The target is a tellurite resistance TerB family protein from a Rhodospirillaceae bacterium: MTSEPLPAILHDKLHEEVEQFADRDFLKAVLGVSVLCALADDEISIEERFQIDDVLAQDPVLSTFDTTRATRIFDDFAEAVQIDPERARDVLMAKVKRIGESNAKQARTAMRAAWLIIAVDGTITMREDATFCYLCSLAGLEADIVRLGVETAW

The starting design is a 69-residue minibinder: LNGMTEEERLRYIMDEIIEEIRKVIKSEGSRVVLKSLNAILIMVGLLLKAGNEDLIEEFLDRVAEEIRQ

Co-folded model of the target and the binder:
């Protein structure tokens, strides 16, 4: 397949599927894990880790797929962390534990997806990895299986 | 697309999304995480709605392979 944009009808269908994403607990779990891992390094803000400020407005690739709901959820979590980081951390950890208790397969999928999202740029810190391992255990999962063979340099 | 089964359509979309992820991984800069977030969540969301757990695992394996390269 080429680098060209998807056909317009298919693009509109993908956009509708994201807006009607029925399992919001799954989406929140993936985004919550990503936020918690970013918080593991107190020296790096969530905005710096993900550089979300102008990306959506100026990136022609992201504008093709438009994930408005996921971006809004992510911004809400980032704002909650700025207001009360200890409470936000507790709430996000409870969401991870809850999905692990209620739907083990979704929890495994969510943690795998979150790991790949975090690992894509190849820069996962020791603290981020330790936080990820803790979140896996909270969800009842073994981190080695979740990482899908994508290891850190250290 | 009109004559395709649901699985055939999902595999077509998955091939397109994997190609986009490959391009994102090869690009420079810090925007890689946001672009990958978009592509991964779209594909997993479609596969969850379709209820096809085997394809979800296949998709994640393919993303992991792209990252390892």
């Amino acid at each position: 397949m080429t680098s060209e944009p998807l056909p317009a009808i298919l693009h509109d269908k993908l956009h509708e599927e994201v807006e009607q994403f029925a399992d919001r607990d799954f989406l929140k779990a993936v985004l919550g894990v990503s936020v918690l891992c970013a918080l593991a390094d107190d020296e790096i803000s969530i905005e710096e880790r993900f550089q979300i400020d102008d990306v959506l407005a100026q990136d022609p690739v992201l504008s093709t797929f438009d994930t408005t709901r996921a971006t809004r959820i992510f911004d809400d979590f980032a704002e909650a962390v700025q207001i009360d980081p200890e409470r936000a951390r507790d709430v996000l950890m409870a969401k991870v534990k809850r999905i692990g208790e209620s739907n083990a397969k979704q929890a495994r999928t969510a943690m795998r997806a979150a790991w790949l999202i975090i690992a894509v740029d190849g820069t996962i810190t020791m603290r981020e990895d330790a936080t990820f391992c803790y979140l896996c255990s909270l969800a009842g999962l073994e981190a080695d299986i979740v990482r899908l063979g994508v290891e850190t340099a250290w | 697309l009109n004559g395709m089964t649901e699985e055939e359509r999902l595999r077509y979309i998955m091939d397109e999304i994997i190609e986009e992820i490959r391009k994102v991984i090869k690009s420079e800069g810090s925007r890689v995480v946001l672009k990958s977030l978009n592509a991964i969540l779209i594909m997993v969301g479609l596969l969850l709605k379709a209820g096809n757990e085997d394809l979800i695992e296949e998709f994640l394996d393919r993303v992991a392979e792209e990252i390892r390269q």

The site is largely helical. The binder's helix 2 lies against hydrophobic target residues including F26, L31 and I117, helix 3 runs past the target's K105, R112 and L116, and helix 1 makes lighter contact. All structures and binding outcomes here come from computation, not measurement. Each variant is compared with the template, the best design so far.

Would you keep the L48M variant or drop it?

Result: Keep it; predicted binding improves, and it becomes the template. On helix 2, leucine touches the target's F26. Methionine preserves that contact and reaches the target's Q106, probably thanks to its longer, flexible chain.

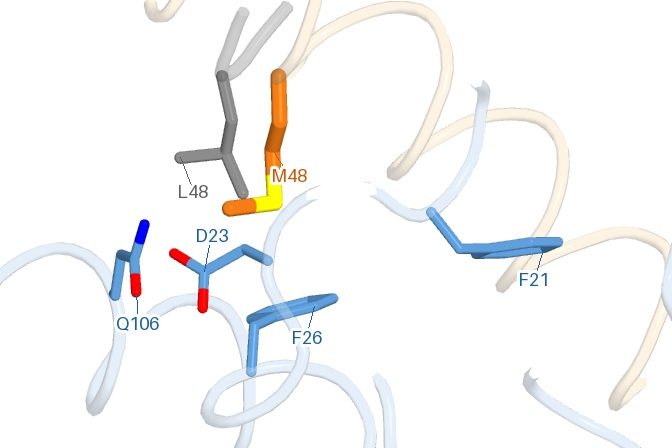
L48M beside target F21, F26 and Q106, with the old side chain gray, the new one orange and target residues blue. These views use one predicted model apiece and draw its polar contacts as dashes; a bond that most other predictions lack is treated as absent in the text.

Is E16Y with L46I an upgrade over the template?

Result: No, it is a predicted sideways move, and the template stays. On helix 1, Y16 leaves the target's P7 to hydrogen-bond with D59 and lie against V61. On helix 2, either side chain at 46 touches the target's F65. The new contacts bring no evident net gain.

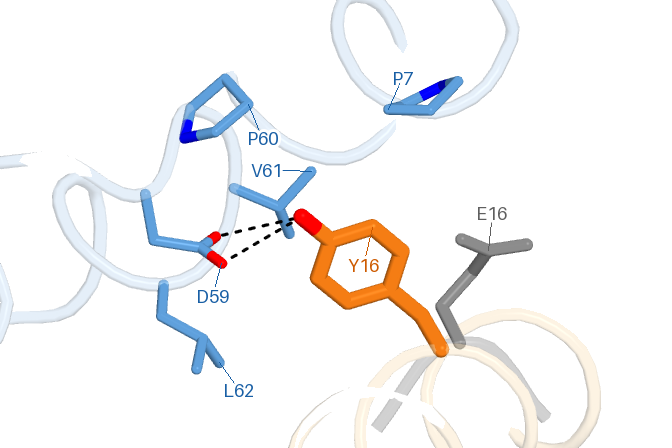
E16Y with target P7, D59 and V61.

Does I67K confer improved recognition of the target?

Result: No, predicted recognition worsens sharply. Isoleucine on helix 3 nestles among the target's L116, A119, V120 and V150. Lysine hydrogen-bonds to the target backbone at A119 and G122 but loses L116 and V120, apparently a poor exchange on so nonpolar a patch.

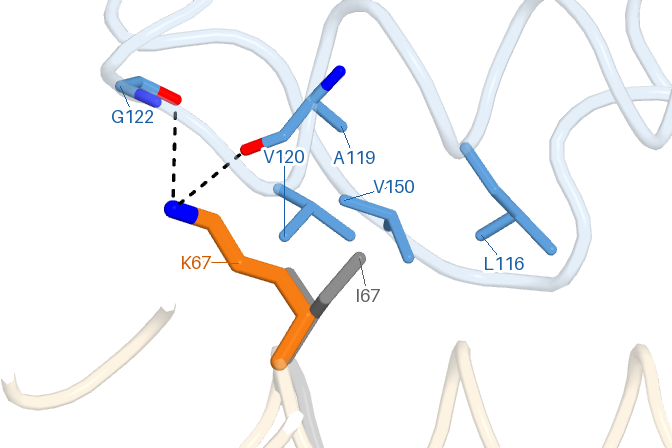
I67K with target L116, A119, V120 and V150.

Is L37K predicted to strengthen or weaken binding?

Result: It is predicted to weaken it greatly. Leucine on helix 2 meets the target's L31, F50 and I117. Lysine forms a salt bridge with the target's D121, but L31 and F50 are lost and the binder shifts. The ion pair probably cannot repay the lost hydrophobic packing.

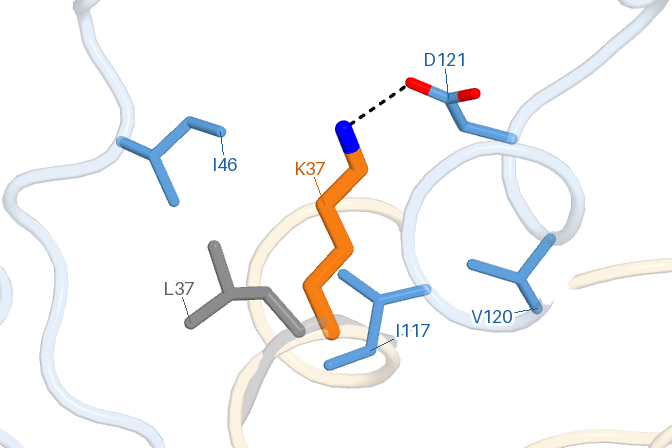
L37K with target I117, V120 and D121, the old binder laid onto the new pose.

What do V44T and A64W together do to binding?

Result: They impair predicted binding. T44 on helix 2 still touches the target's F26, but brings a hydroxyl to an aromatic contact. W64 on helix 3 trades the target's L148 for W115 and L116, while the binder's I67 loses the target's V150. Either mutation could be responsible.

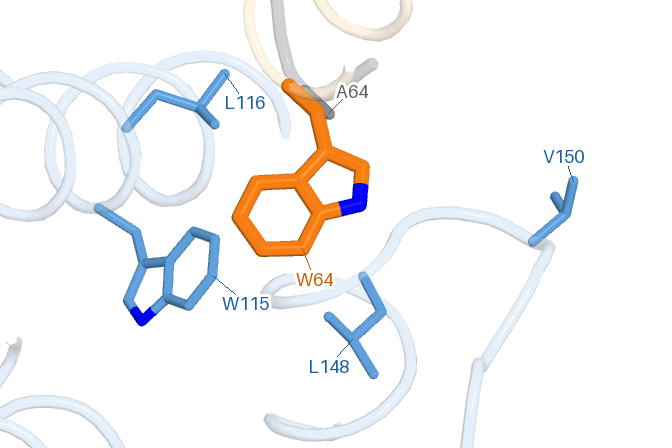
A64W with target W115, L116 and L148.

Would the I25N, E57S variant bind better or worse than the template?

Result: Far worse, by prediction. In the template, I25 on helix 1 grazes the target's V120, and E57 on helix 3 forms salt bridges with the target's R108 and R112. Serine lacks that charge, but the variant cannot be placed reliably, so the cause remains uncertain.

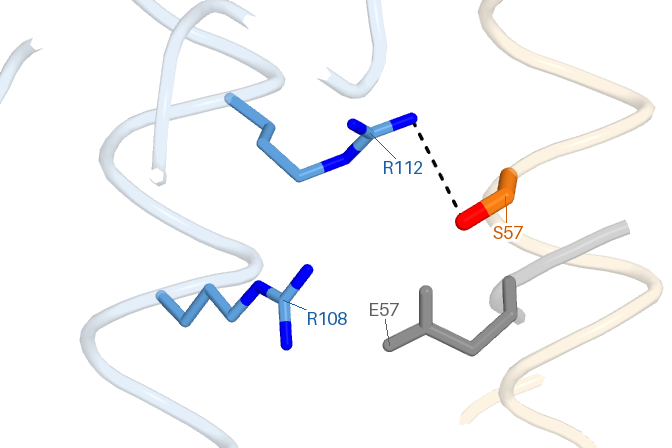
E57S with target R108 and R112.

Would you keep or drop E28R with N38L?

Result: Keep the pair as the new template; predicted binding improves. Loop position 28 makes no lasting target contact either way. On helix 2, L38 retains asparagine's contact with the target's L56 and adds I52. A better hydrophobic match is plausible, though neither mutation is tried alone.

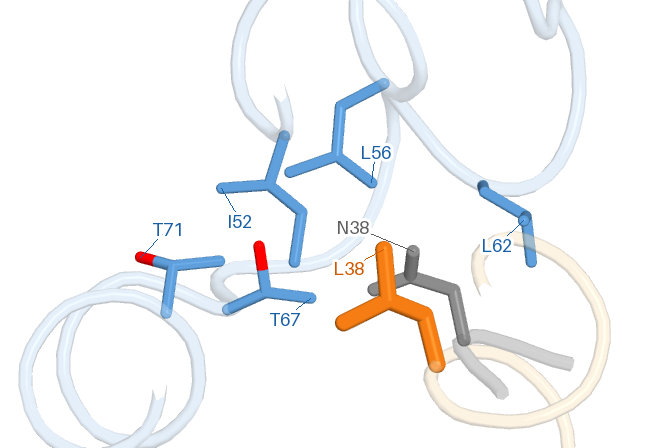
N38L with target I52 and L56.

Is E20D with G45P an upgrade?

Result: No, it is a predicted downgrade. On helix 1, the shorter D20 stops packing against the target's D59 yet stays near its like charge. P45 gains contact with the target's F21 and F26, but proline may strain helix 2.

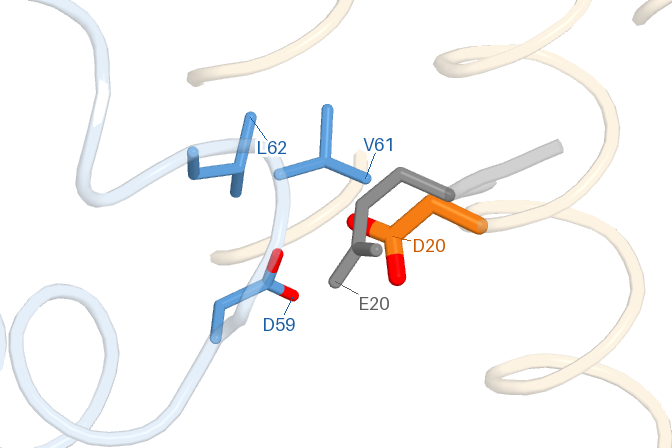
E20D with target D59 and V61.

Do M48R and A64L improve recognition of the target?

Result: No, predicted recognition worsens. R48 gains a salt bridge with the target's D23 and keeps F26 and Q106, but loses methionine's contact with F21. L64 presses on the target's L116, which alanine only brushes. Charge at 48 or bulk at 64 may be the cost.

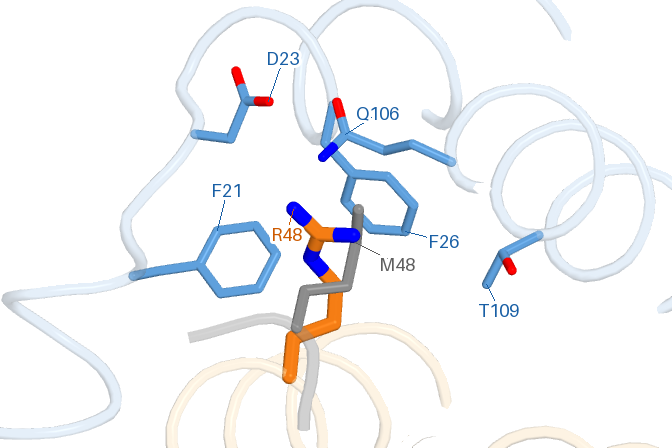
M48R with target F21, D23, F26 and Q106.

Is L34K with L46A predicted to strengthen or weaken binding?

Result: It is predicted to weaken it severely. On helix 2, K34 leaves the target's E48 and F74 for F50, Q51, I52 and V55, and the binder moves. A46 keeps the target's V18 but loses light contacts with Q20, F21 and F65. Both mutations remove leucines, plausibly loosening the hydrophobic face.

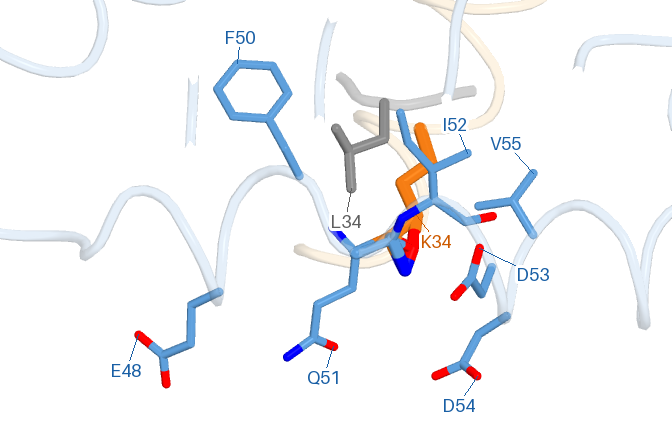
L34K with target E48, F50, I52 and V55.

What does E53L do to binding?

Result: It impairs predicted binding. Glutamate on helix 3 forms a salt bridge with the target's K105, whereas leucine merely rests against it. The charge pairing therefore appears to matter.

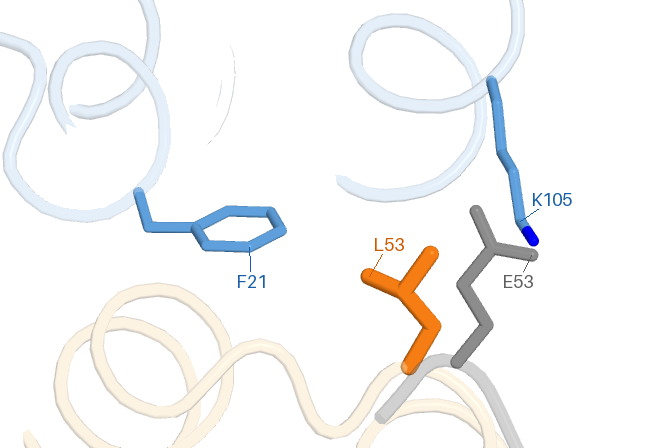
E53L with target F21 and K105.

Would the R9K, R68K variant bind better or worse than the template?

Result: Worse, in the model. K9 on helix 1 keeps the target's L14 and adds L10. At the end of helix 3, K68 loses arginine's hydrogen bond to the backbone of the target's G149 and finds no steady partner, making it the likelier cause.

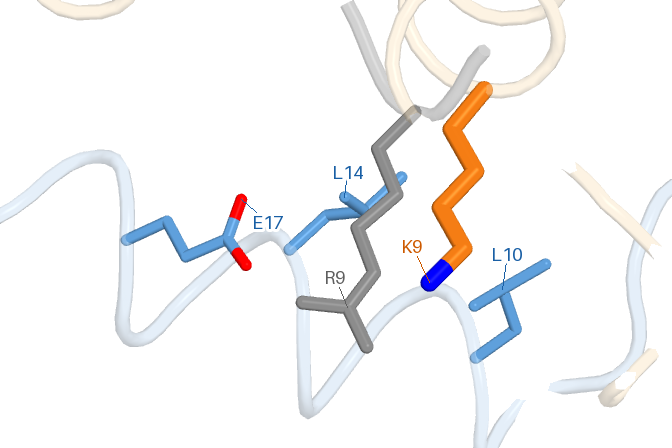
R9K with target L10 and L14.

Would you keep or drop S30Y with I67W?

Result: Drop it; predicted binding suffers badly. Position 30 on helix 2 goes from skimming the target's E48 to skimming F74. W67 keeps the target's L116, A119 and V120 and gains a backbone hydrogen bond, but loses V150. Tryptophan may be too bulky here, although S30Y could contribute.

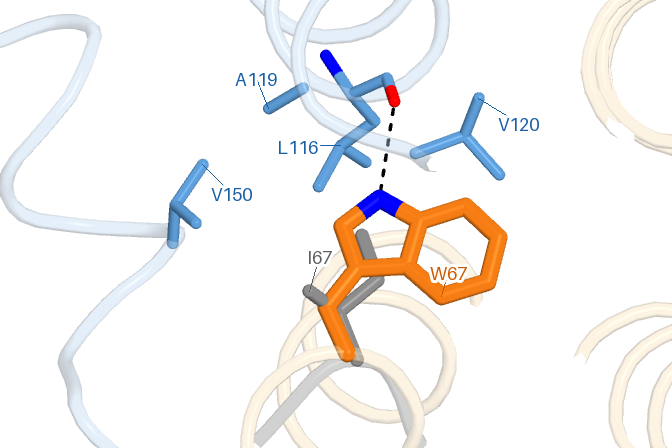
I67W with target L116, A119, V120 and V150.

Is A39N with E57K an upgrade?

Result: No, it is a steep predicted downgrade. N39 on helix 2 adds a hydrogen bond to the target's D59 and closer contact with L62. K57 loses the salt bridges to the target's R108 and R112 and touches E151 instead. Reversing the charge beside these arginines is a plausible cause, though not isolated.

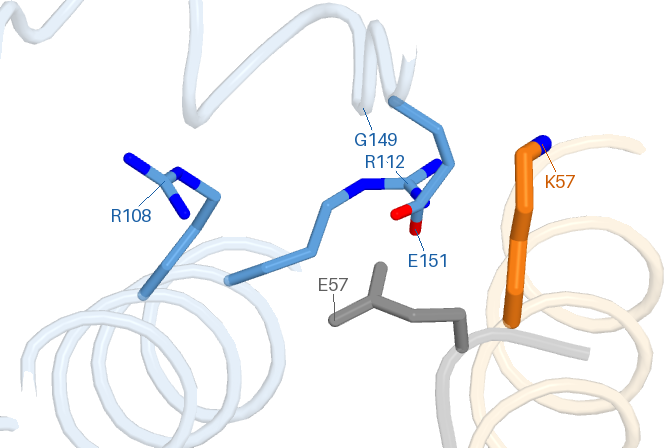
E57K with target R108, R112 and E151.

Do E16Y and L38Y improve recognition of the target?

Result: Yes, predicted recognition improves, and the pair enters the template. Y38 keeps the target's I52 and L56, reaches T67 and hydrogen-bonds to T71, suiting a patch that mixes nonpolar and hydroxyl groups. Y16 gives up hydrogen bonds to the target's H11 and H15 for one to D59, lying along P60 and V61. The binder also shifts, so neither tyrosine can take sole credit.

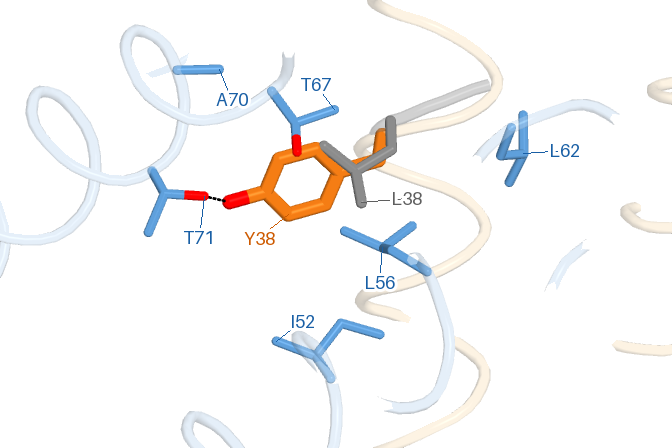
L38Y with target I52, L56, T67 and T71.

Is R9K alone predicted to strengthen or weaken binding?

Result: Neither; predicted binding stays about the same, and the template is retained. Arginine now forms a salt bridge with the target's E19, which lysine exchanges for contact with L10. That bridge seems dispensable.

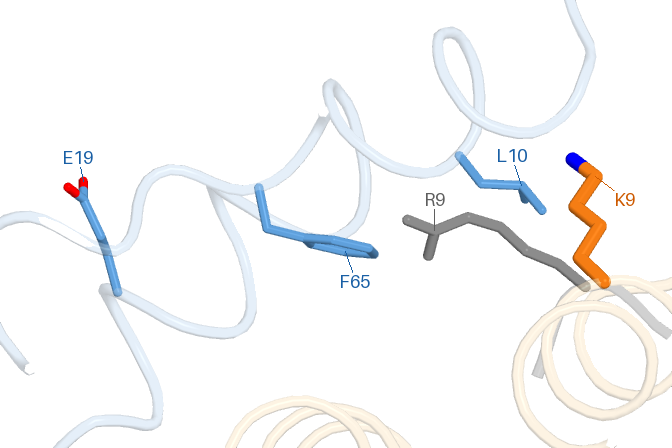
R9K with target L10 and E19.

What do G45A and E53L together do to binding?

Result: They greatly impair predicted binding. L53 again forfeits the salt bridge with the target's K105. Glycine at 45 lies lightly against the target's F21, A22 and F26, while alanine grazes F21 and L27. The extra methyl may crowd this spot, but these faint contacts do not establish that.

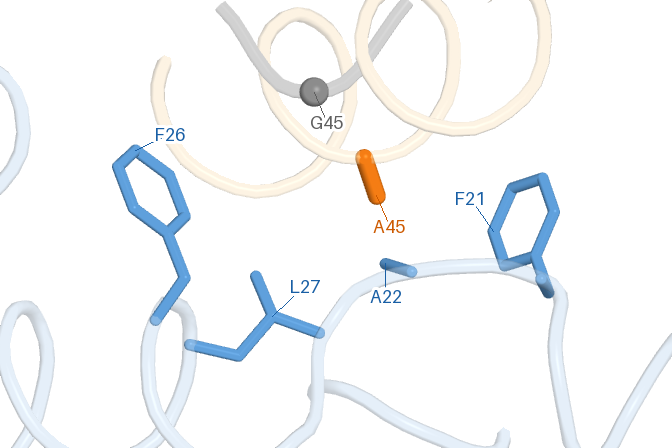
G45A with target F21, A22, F26 and L27.

The best design carries E16Y, E28R, N38Y and L48M relative to the start, and is predicted to bind far better, with a confidently modelled interface: LNGMTEEERLRYIMDYIIEEIRKVIKSRGSRVVLKSLYAILIMVGLLMKAGNEDLIEEFLDRVAEEIRQ

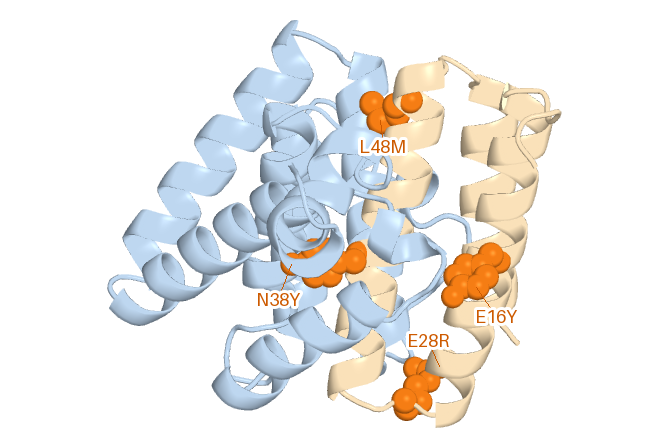
The final complex, with the target pale blue, the binder pale orange and side chains that differ from the start as orange spheres.

The predictions favor a hydrophobic helix 2 supported by helix 3. The clearest evidence, from single mutations, favors leucine at binder position 37 against the target's L31 and I117, methionine at 48 against F26 and Q106, glutamate at 53 beside K105, and isoleucine at 67 among L116, A119, V120 and V150. Position 9 accepts arginine or lysine.

Paired mutations give more tentative support to tyrosine at binder position 38 near the target's I52, L56 and T71, tyrosine at 16 near D59, and arginine at 68 beside the backbone around G149. They also suggest keeping L34, V44 and E57, a sizeable nonpolar residue at 46, glycine at 45 and alanine at 64.

The predictions disfavor lysine on the hydrophobic contacts, loss of the acidic residues facing the target's lysine and arginines, and possibly extra bulk at binder positions 45, 64 and 67. In these models, a new hydrogen bond or salt bridge does not make up for lost hydrophobic packing at 37 or 67.